Engineer: The target is Ribonuclease R winged-helix domain-containing protein.

Target sequence: MYSEELSKALMGFFFGTTVSSAIIETLAESQTPLGIAEILASVRDIRRIQLPQSAVESSLTLLEEAGLVTEAGEGFKLTELGAELSAKLLELRTPPGK

Starting binder: SEEEEEEEEEEEEFERNMREYLKIKLEEFEEELEEIEEESESEEERELIIKMKKFARYIRENVDKYSAKELFKRQLELLQMYLQ

Co-folded model of the target and the binder:
Amino acid sequence: MYSEELSKALMGFFFGTTVSSAIIETLAESQTPLGIAEILASVRDIRRIQLPQSAVESSLTLLEEAGLVTEAGEGFKLTELGAELSAKLLELRTPPGK
Amino acid sequence: SEEEEEEEEEEEEFERNMREYLKIKLEEFEEELEEIEEESESEEERELIIKMKKFARYIRENVDKYSAKELFKRQLELLQMYLQ
């Protein structure tokens, strides 16, 4: 429906500016739901940023409201929509032909 | 306490860094959208791009007025325009 160029521009912007993209990557790579402490440690490591735990909590709340993340037991996991977004983002990062 | 002051300083520095970075990325994003709009053959896509450019500009012009939580929410709203 929309051009690939628009998708790439939006995804490049979103990945370049948000903590939420690191949360999505962390959850996509996990085999099990993750608690807030595990997510915080991963985001701090991926982004090399000493962000406060409250920033992760706020991001998770907004991701839940957007339908991208859901609670599962004592942790969080991607929804089907969140997993689809993650897969598209991975495709944009992978060079063509590899 | 000194620990509370260090945490407050870290949060303030984080917010300043994120705001400056966001302004730069929004300007770059707006420029990319303008190029895509000019070459687009889809009226539906151009209409979406126009809305996204206006919203991105609004965020950029008001970055210092929003809290970090509000700025994140605005960025998700841009994404949701596309993910409809």
């Amino acid at each position: 429906m929309y051009s690939e160029e628009l998708s790439k521009a939006l995804m490049g912007f979103f990945f370049g500016t948000t903590v939420s993209s690191a949360i999505i990557e962390t959850l996509a790579e996990s085999q099990t739901p993750l608690g807030i402490a595990e997510i915080l440690a991963s985001v701090r490591d991926i982004r090399r940023i000493q962000l406060p735990q409250s920033a992760v909590e706020s991001s998770l709340t907004l991701l839940e409201e957007a339908g991208l993340v859901t609670e599962a037991g004592e942790g969080f996991k991607l929804t089907e929509l969140g997993a689809e977004l993650s897969a598209k983002l991975l495709e944009l990062r992978t060079p063509p032909g590899k | 306490s000194e620990e509370e002051e260090e945490e407050e300083e870290e949060e303030e520095e984080f917010e300043r860094n994120m705001r400056e970075y966001l302004k730069i990325k929004l300007e770059e994003f707006e420029e990319e959208l303008e190029e895509i709009e000019e070459e687009s053959e889809s009226e539906e896509e151009r209409e979406l791009i126009i809305k996204m450019k206006k919203f991105a500009r609004y965020i950029r012009e008001n970055v210092d007025k929003y809290s970090a939580k509000e700025l994140f929410k605005r960025q998700l709203e841009l994404l949701q325009m596309y993910l409809q």

Analyst: All structures and binding effects discussed here are predicted rather than measured.

Engineer: Does mutating the binder with M18->I, E44->H, L76->I and L78->N strengthen binding?

Analyst: No, predicted binding weakens, so the starting design remains our baseline. Binder L76 and L78 originally rest against target F14 and F13, respectively, while binder M18 and E44 only graze the surface. Reshaping one leucine and making the other polar may spoil that packing, but this candidate cannot be placed reliably.

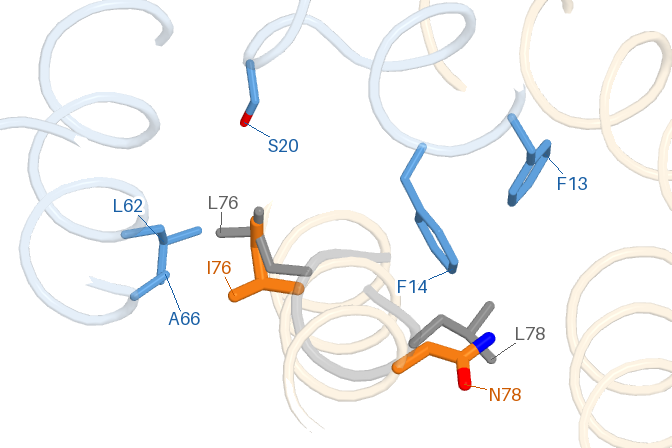
Binder L76->I and L78->N near target F13 and F14, with old side chains gray, new ones orange and target residues blue. These views use one predicted model apiece and draw its polar contacts as dashes; a bond that most other predictions lack is treated as absent in the text.

Engineer: Assess whether F72->D damages binding.

Analyst: It doesn't; predicted binding improves, making this the baseline. In the binder's third helix, phenylalanine lay against target T18, S20 and L62. Aspartate keeps the leucine contact and hydrogen-bonds to target S20 and S59, suggesting that these hydroxyls prefer an acceptor to a nonpolar ring.

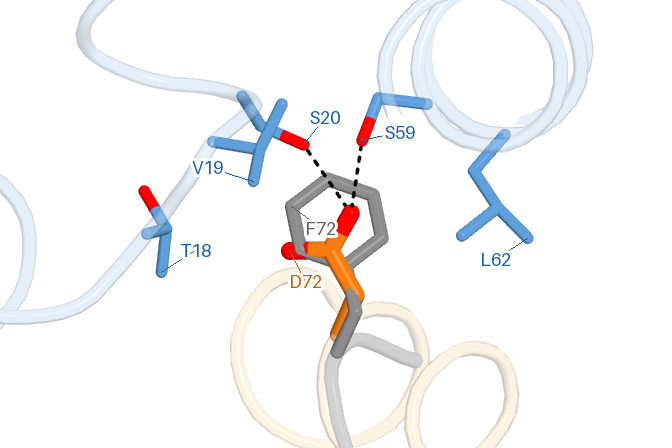
Binder F72->D beside target S20, S59 and L62.

Engineer: Would F14->W, F29->D, L33->M and L48->F hurt how the binder sticks?

Analyst: Yes, they're predicted to hurt badly, and no dependable pose emerges. Binder F29 had covered target A9, L10 and F13, where burying a charge is probably costly. Tryptophan might also crowd target V19 and P52, but the four effects can't be separated.

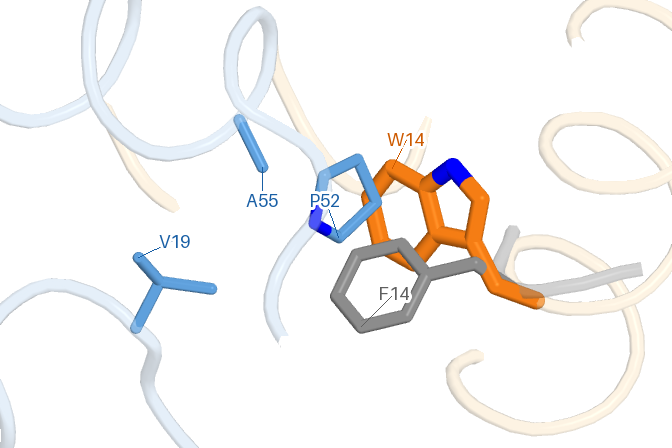
Binder F14->W, overlaid on the earlier pose, near target V19, P52 and A55.

Engineer: Would a candidate with E10->F, Y21->R and K69->E be predicted to bind more weakly than the baseline, or more strongly?

Analyst: More strongly, by prediction, and all three carry forward. Position 10 in the binder's first helix had no stable partner and now meets target Q50, L51 and P52. Binder R21 makes less contact than the tyrosine did, and position 69 still touches target S58. The added ring plausibly explains the gain, though it isn't introduced alone.

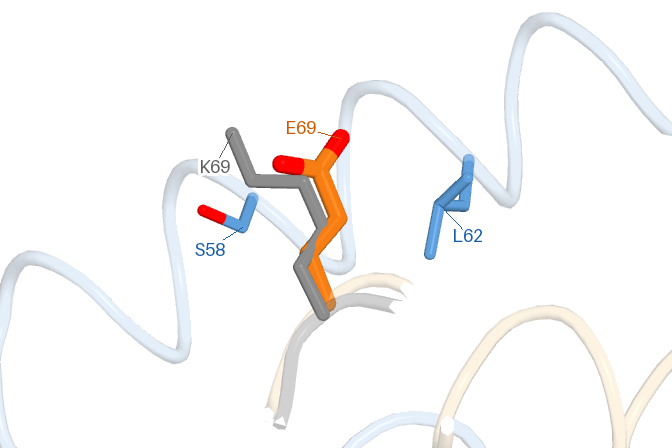
Binder K69->E near target S58 and L62.

Engineer: Is a candidate with E11->D, R21->K and D72->E worth pursuing?

Analyst: Not for binding; the prediction is essentially unchanged, so the baseline stays. Binder E72 gains hydrogen bonds to the backbone of target V19 and S20 but loses the one to S59. Binder K21 bonds to the target's G16 backbone, while binder D11 loosens from target P52. These trades may cancel.

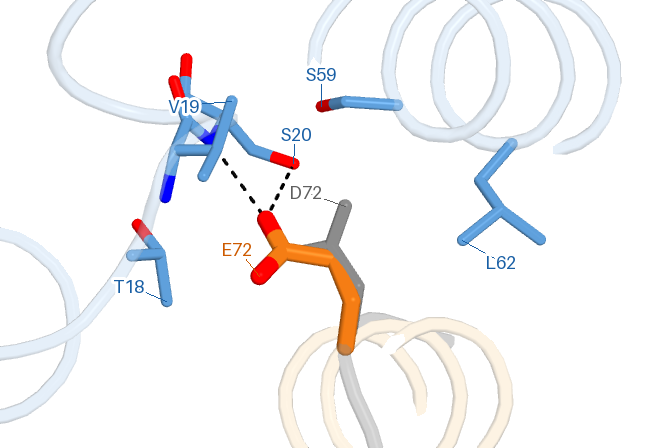
Binder D72->E beside target V19, S20 and S59.

Engineer: Do E45->S, Q80->R and Y82->F strengthen binding?

Analyst: No, modelled binding gets weaker. E45, in the binder's second helix, contacts target Y2 and L6 and hydrogen-bonds to S3. The shorter serine bonds only to the target's M1 backbone. That seems the likeliest cost, since binder F82 preserves the tyrosine's packing and binder Q80 had little contact to lose.

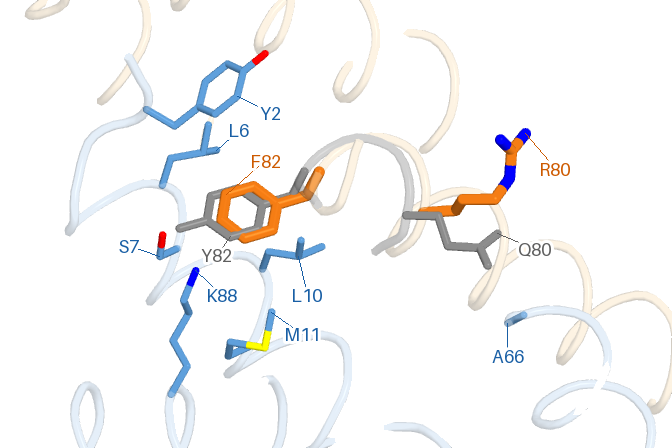
Binder Y82->F and Q80->R with target Y2, L6, L10 and A66.

Engineer: Assess whether Q75->P damages binding.

Analyst: It doesn't; computed binding improves, and proline joins the baseline. It gives up a hydrogen bond to target T17 but still sits against target F13 and T18. Nearby, binder D72 gains bonds to the backbone of target V19 and S20. Proline usually disrupts helices, but here it may seat the third helix more favorably.

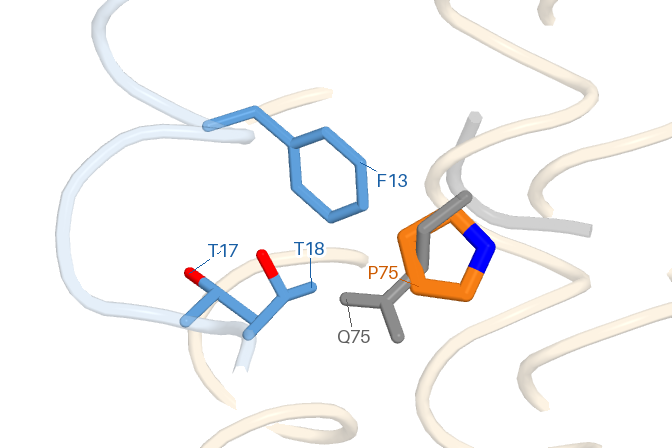
Binder Q75->P beside target F13, T17 and T18.

Engineer: Would L22->V, L26->Q, L48->Y and L76->E hurt binding?

Analyst: Yes, the predicted loss is large, and the binder's placement becomes uncertain. Binder L76 had nestled among target F14, L62, L63 and A66, a nonpolar patch that probably rejects glutamate. The other mutations alter residues touching target F13 and Y2, so they may share the blame.

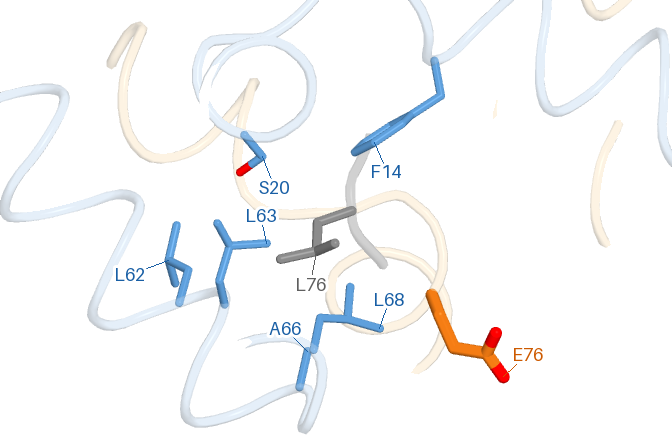
Binder L76->E, overlaid on the earlier pose, among target F14, L62, L63 and A66.

Engineer: Would F10->A, E11->Q, E69->K and L76->I make predicted binding weaker or stronger?

Analyst: Much weaker, most likely. Alanine loses the ring's contacts with target Q50, L51 and P52. Isoleucine meets target S20 but no longer reaches L63 or A66. Thinner packing at both sites could explain the drop, though the two charge changes may contribute.

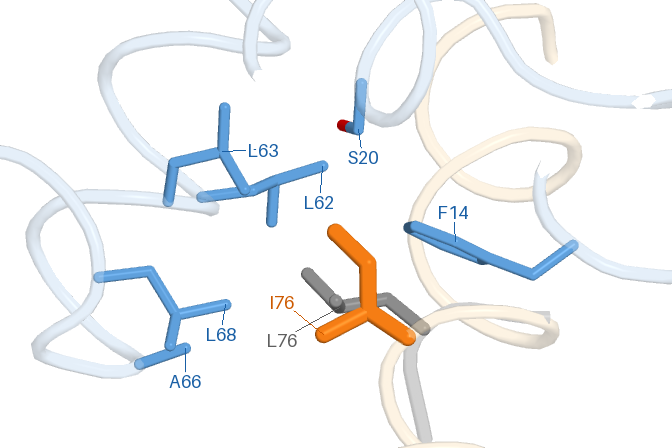
Binder L76->I near target F14, S20, L62 and L63.

Engineer: Is E35->K worth pursuing?

Analyst: Not for binding, which is predicted to stay level. Neither side chain at this first-helix position steadily touches the target, which probably explains why charge reversal matters so little.

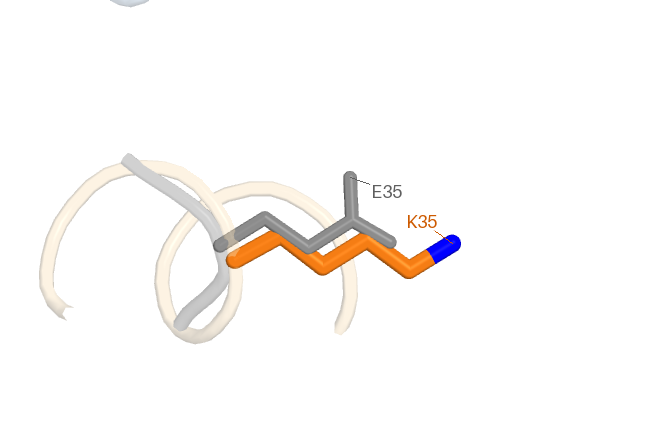
Binder E35->K, with no target residue close enough to draw.

Engineer: Does K51->R strengthen binding?

Analyst: No, expected binding stays about the same. This second-helix position remains positive and without a lasting target contact. Neither this mutation nor the previous one is kept.

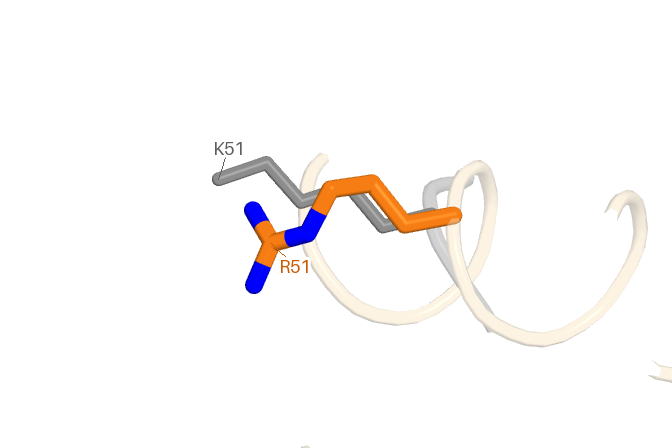
Binder K51->R, with no target residue in drawing range.

Engineer: Assess whether F14->L in the binder damages binding.

Analyst: It does; predicted binding suffers greatly. The first-helix phenylalanine spans target V19, L51 and P52, whereas leucine holds none of them. Binder D72 also loses touch with target L62. Hydrophobicity alone appears insufficient without the ring's reach.

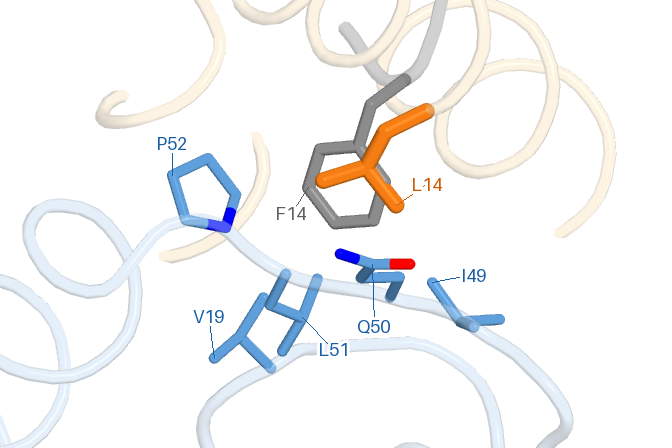
Binder F14->L near target V19, L51 and P52.

Engineer: Would A68->I hurt binding?

Analyst: No, no real effect is predicted, and the baseline stands. Isoleucine reaches target A55, which alanine didn't, and binder M18 meets target T18. However, binder D72 loses target L62, perhaps offsetting those additions.

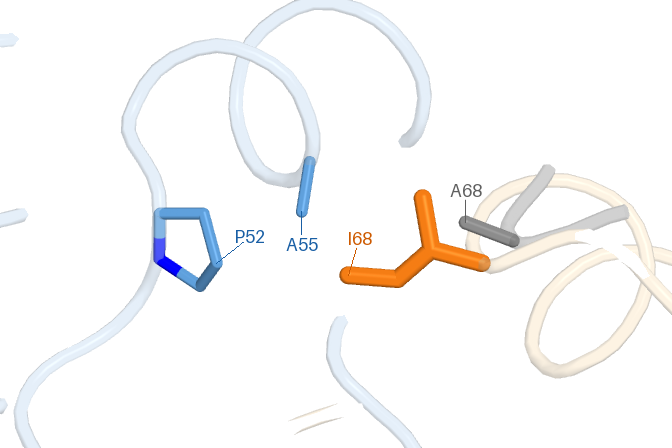
Binder A68->I near target P52 and A55.

Engineer: Would F14->I in the binder make binding weaker or stronger?

Analyst: Far weaker, by prediction. Isoleucine merely brushes target I49, and neighboring binder F10 loses target L51 and P52. This suggests that the ring at binder position 14 also helps keep its neighbor seated.

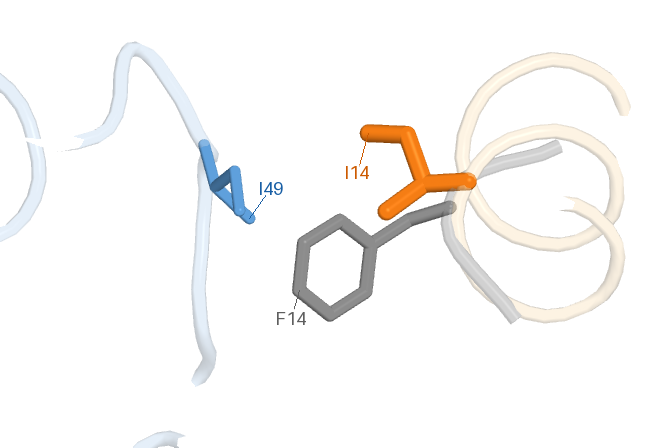
Binder F14->I near target I49, with the old binder overlaid on the new pose.

Engineer: Is a candidate with R21->K, L33->T and E45->G worth pursuing?

Analyst: No, it's predicted to bind far worse. Glycine forfeits the hydrogen bonds to target S3, and binder E44, L48 and Y82 all lose their packing against target Y2. Binder K21 retains the backbone bond to target G16, and position 33 still skims target L6. Suspicion therefore falls on glycine, which may also loosen the helix.

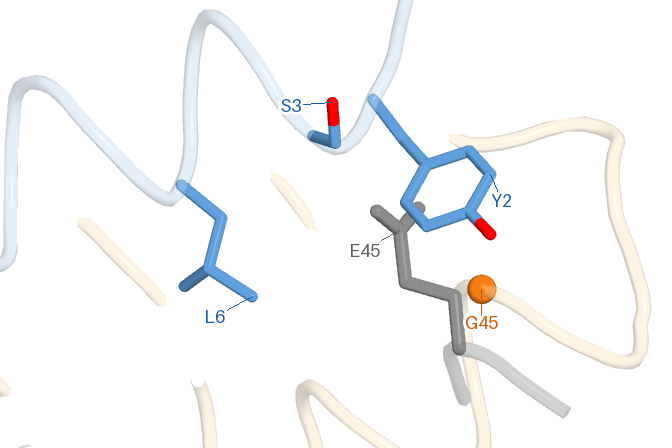
Binder E45->G beside target Y2, S3 and L6.

Engineer: Do L26->A, E44->K, S67->N and A68->I strengthen binding?

Analyst: Yes, predicted binding strengthens, and all four enter the baseline. Binder I68 reaches target A55, binder K44 keeps target Y2, and binder A26 largely releases target F13. The binder's loop residue 67 remains without a steady partner. Since A68->I alone was neutral, the contacts don't explain the gain.

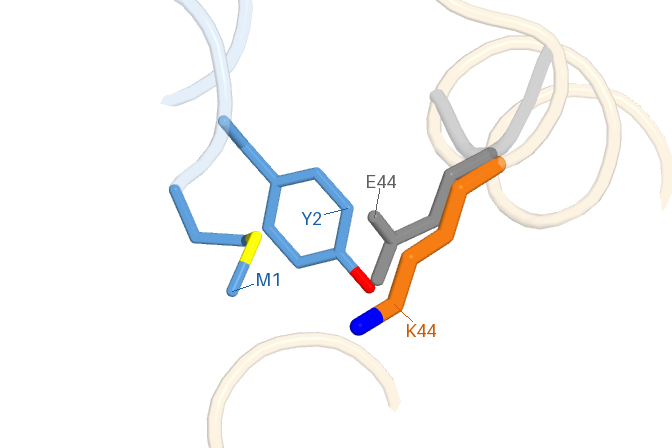
Binder E44->K beside target M1 and Y2.

Engineer: Assess whether F10->L damages binding.

Analyst: It does; modelled binding suffers. Phenylalanine covers target Q50, L51 and P52, while leucine only grazes Q50. This single mutation supports the idea that this target loop favors a broad aromatic face.

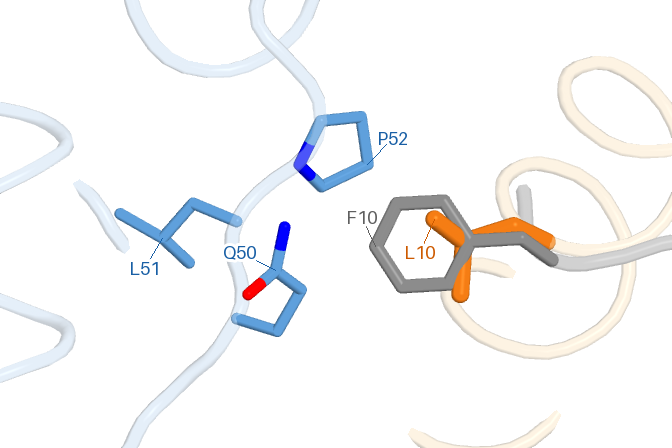
Binder F10->L near target Q50, L51 and P52.

Engineer: Would K54->E hurt binding?

Analyst: No, little effect is expected, and it isn't kept. This second-helix position has no stable target partner with either charge. Added contacts elsewhere, such as binder M18 with target V19, bring no evident benefit.

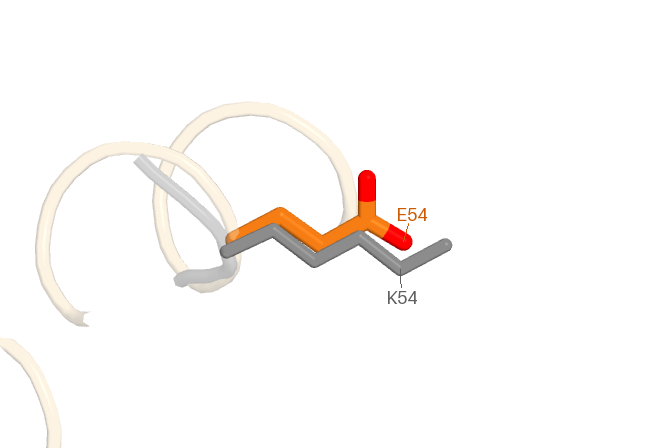
Binder K54->E, with no target residue near enough to show.

Engineer: Would N17->E, V63->A and L78->V make binding weaker or stronger?

Analyst: Probably neither; the predictions are roughly equal, so the baseline holds. Binder positions 17 and 63 stay off the interface, and binder V78 still meets target F13, so a smaller nonpolar residue seems adequate there. Binder I68 loses target A55 without apparent cost.

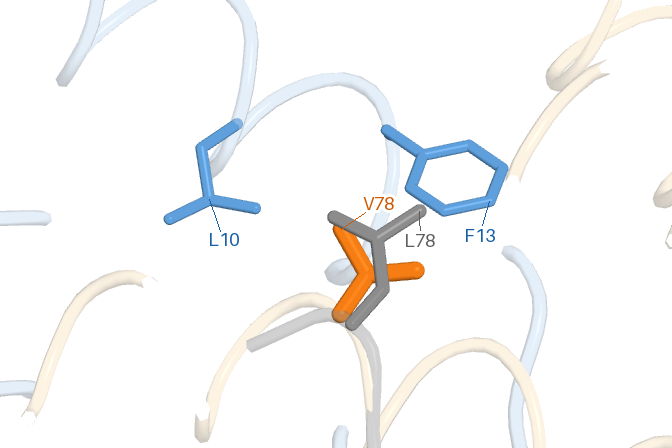
Binder L78->V beside target L10 and F13.

Engineer: Which design is best overall?

Analyst: The one carrying E10->F, Y21->R, L26->A, E44->K, S67->N, A68->I, K69->E, F72->D and Q75->P. It is predicted to bind far better than the start, with a confidently modelled interface.

Final binder: SEEEEEEEEFEEEFERNMRERLKIKAEEFEEELEEIEEESESEKERELIIKMKKFARYIRENVDKYNIEELDKRPLELLQMYLQ

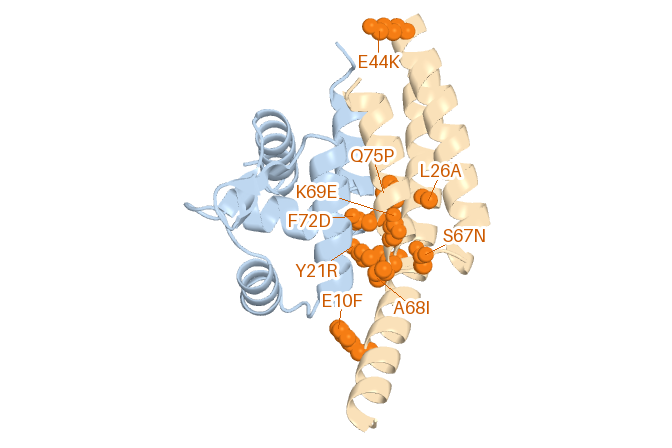
The final complex, with the target pale blue, the binder pale orange and side chains that differ from the start as orange spheres.

Engineer: What does this target want from a binder?

Analyst: The predictions favor phenylalanines at binder positions 10 and 14, against the target loop around L51 and P52. They favor a carboxylate at binder 72, bonding around target S20, and proline at binder 75, against target F13 and T18.

Evidence from combined mutations is less direct. It supports leucine at binder 76 against target F14, L62 and L63, phenylalanine at binder 29 against target A9, L10 and F13, and glutamate at binder 45 reaching target S3.

The predictions argue against aliphatic replacements for the rings at binder 10 and 14 and, more tentatively, against acidic residues at 29 or 76, isoleucine at 76 and short residues at 45. Surface swaps at binder 35, 51 and 54 offer no expected gain.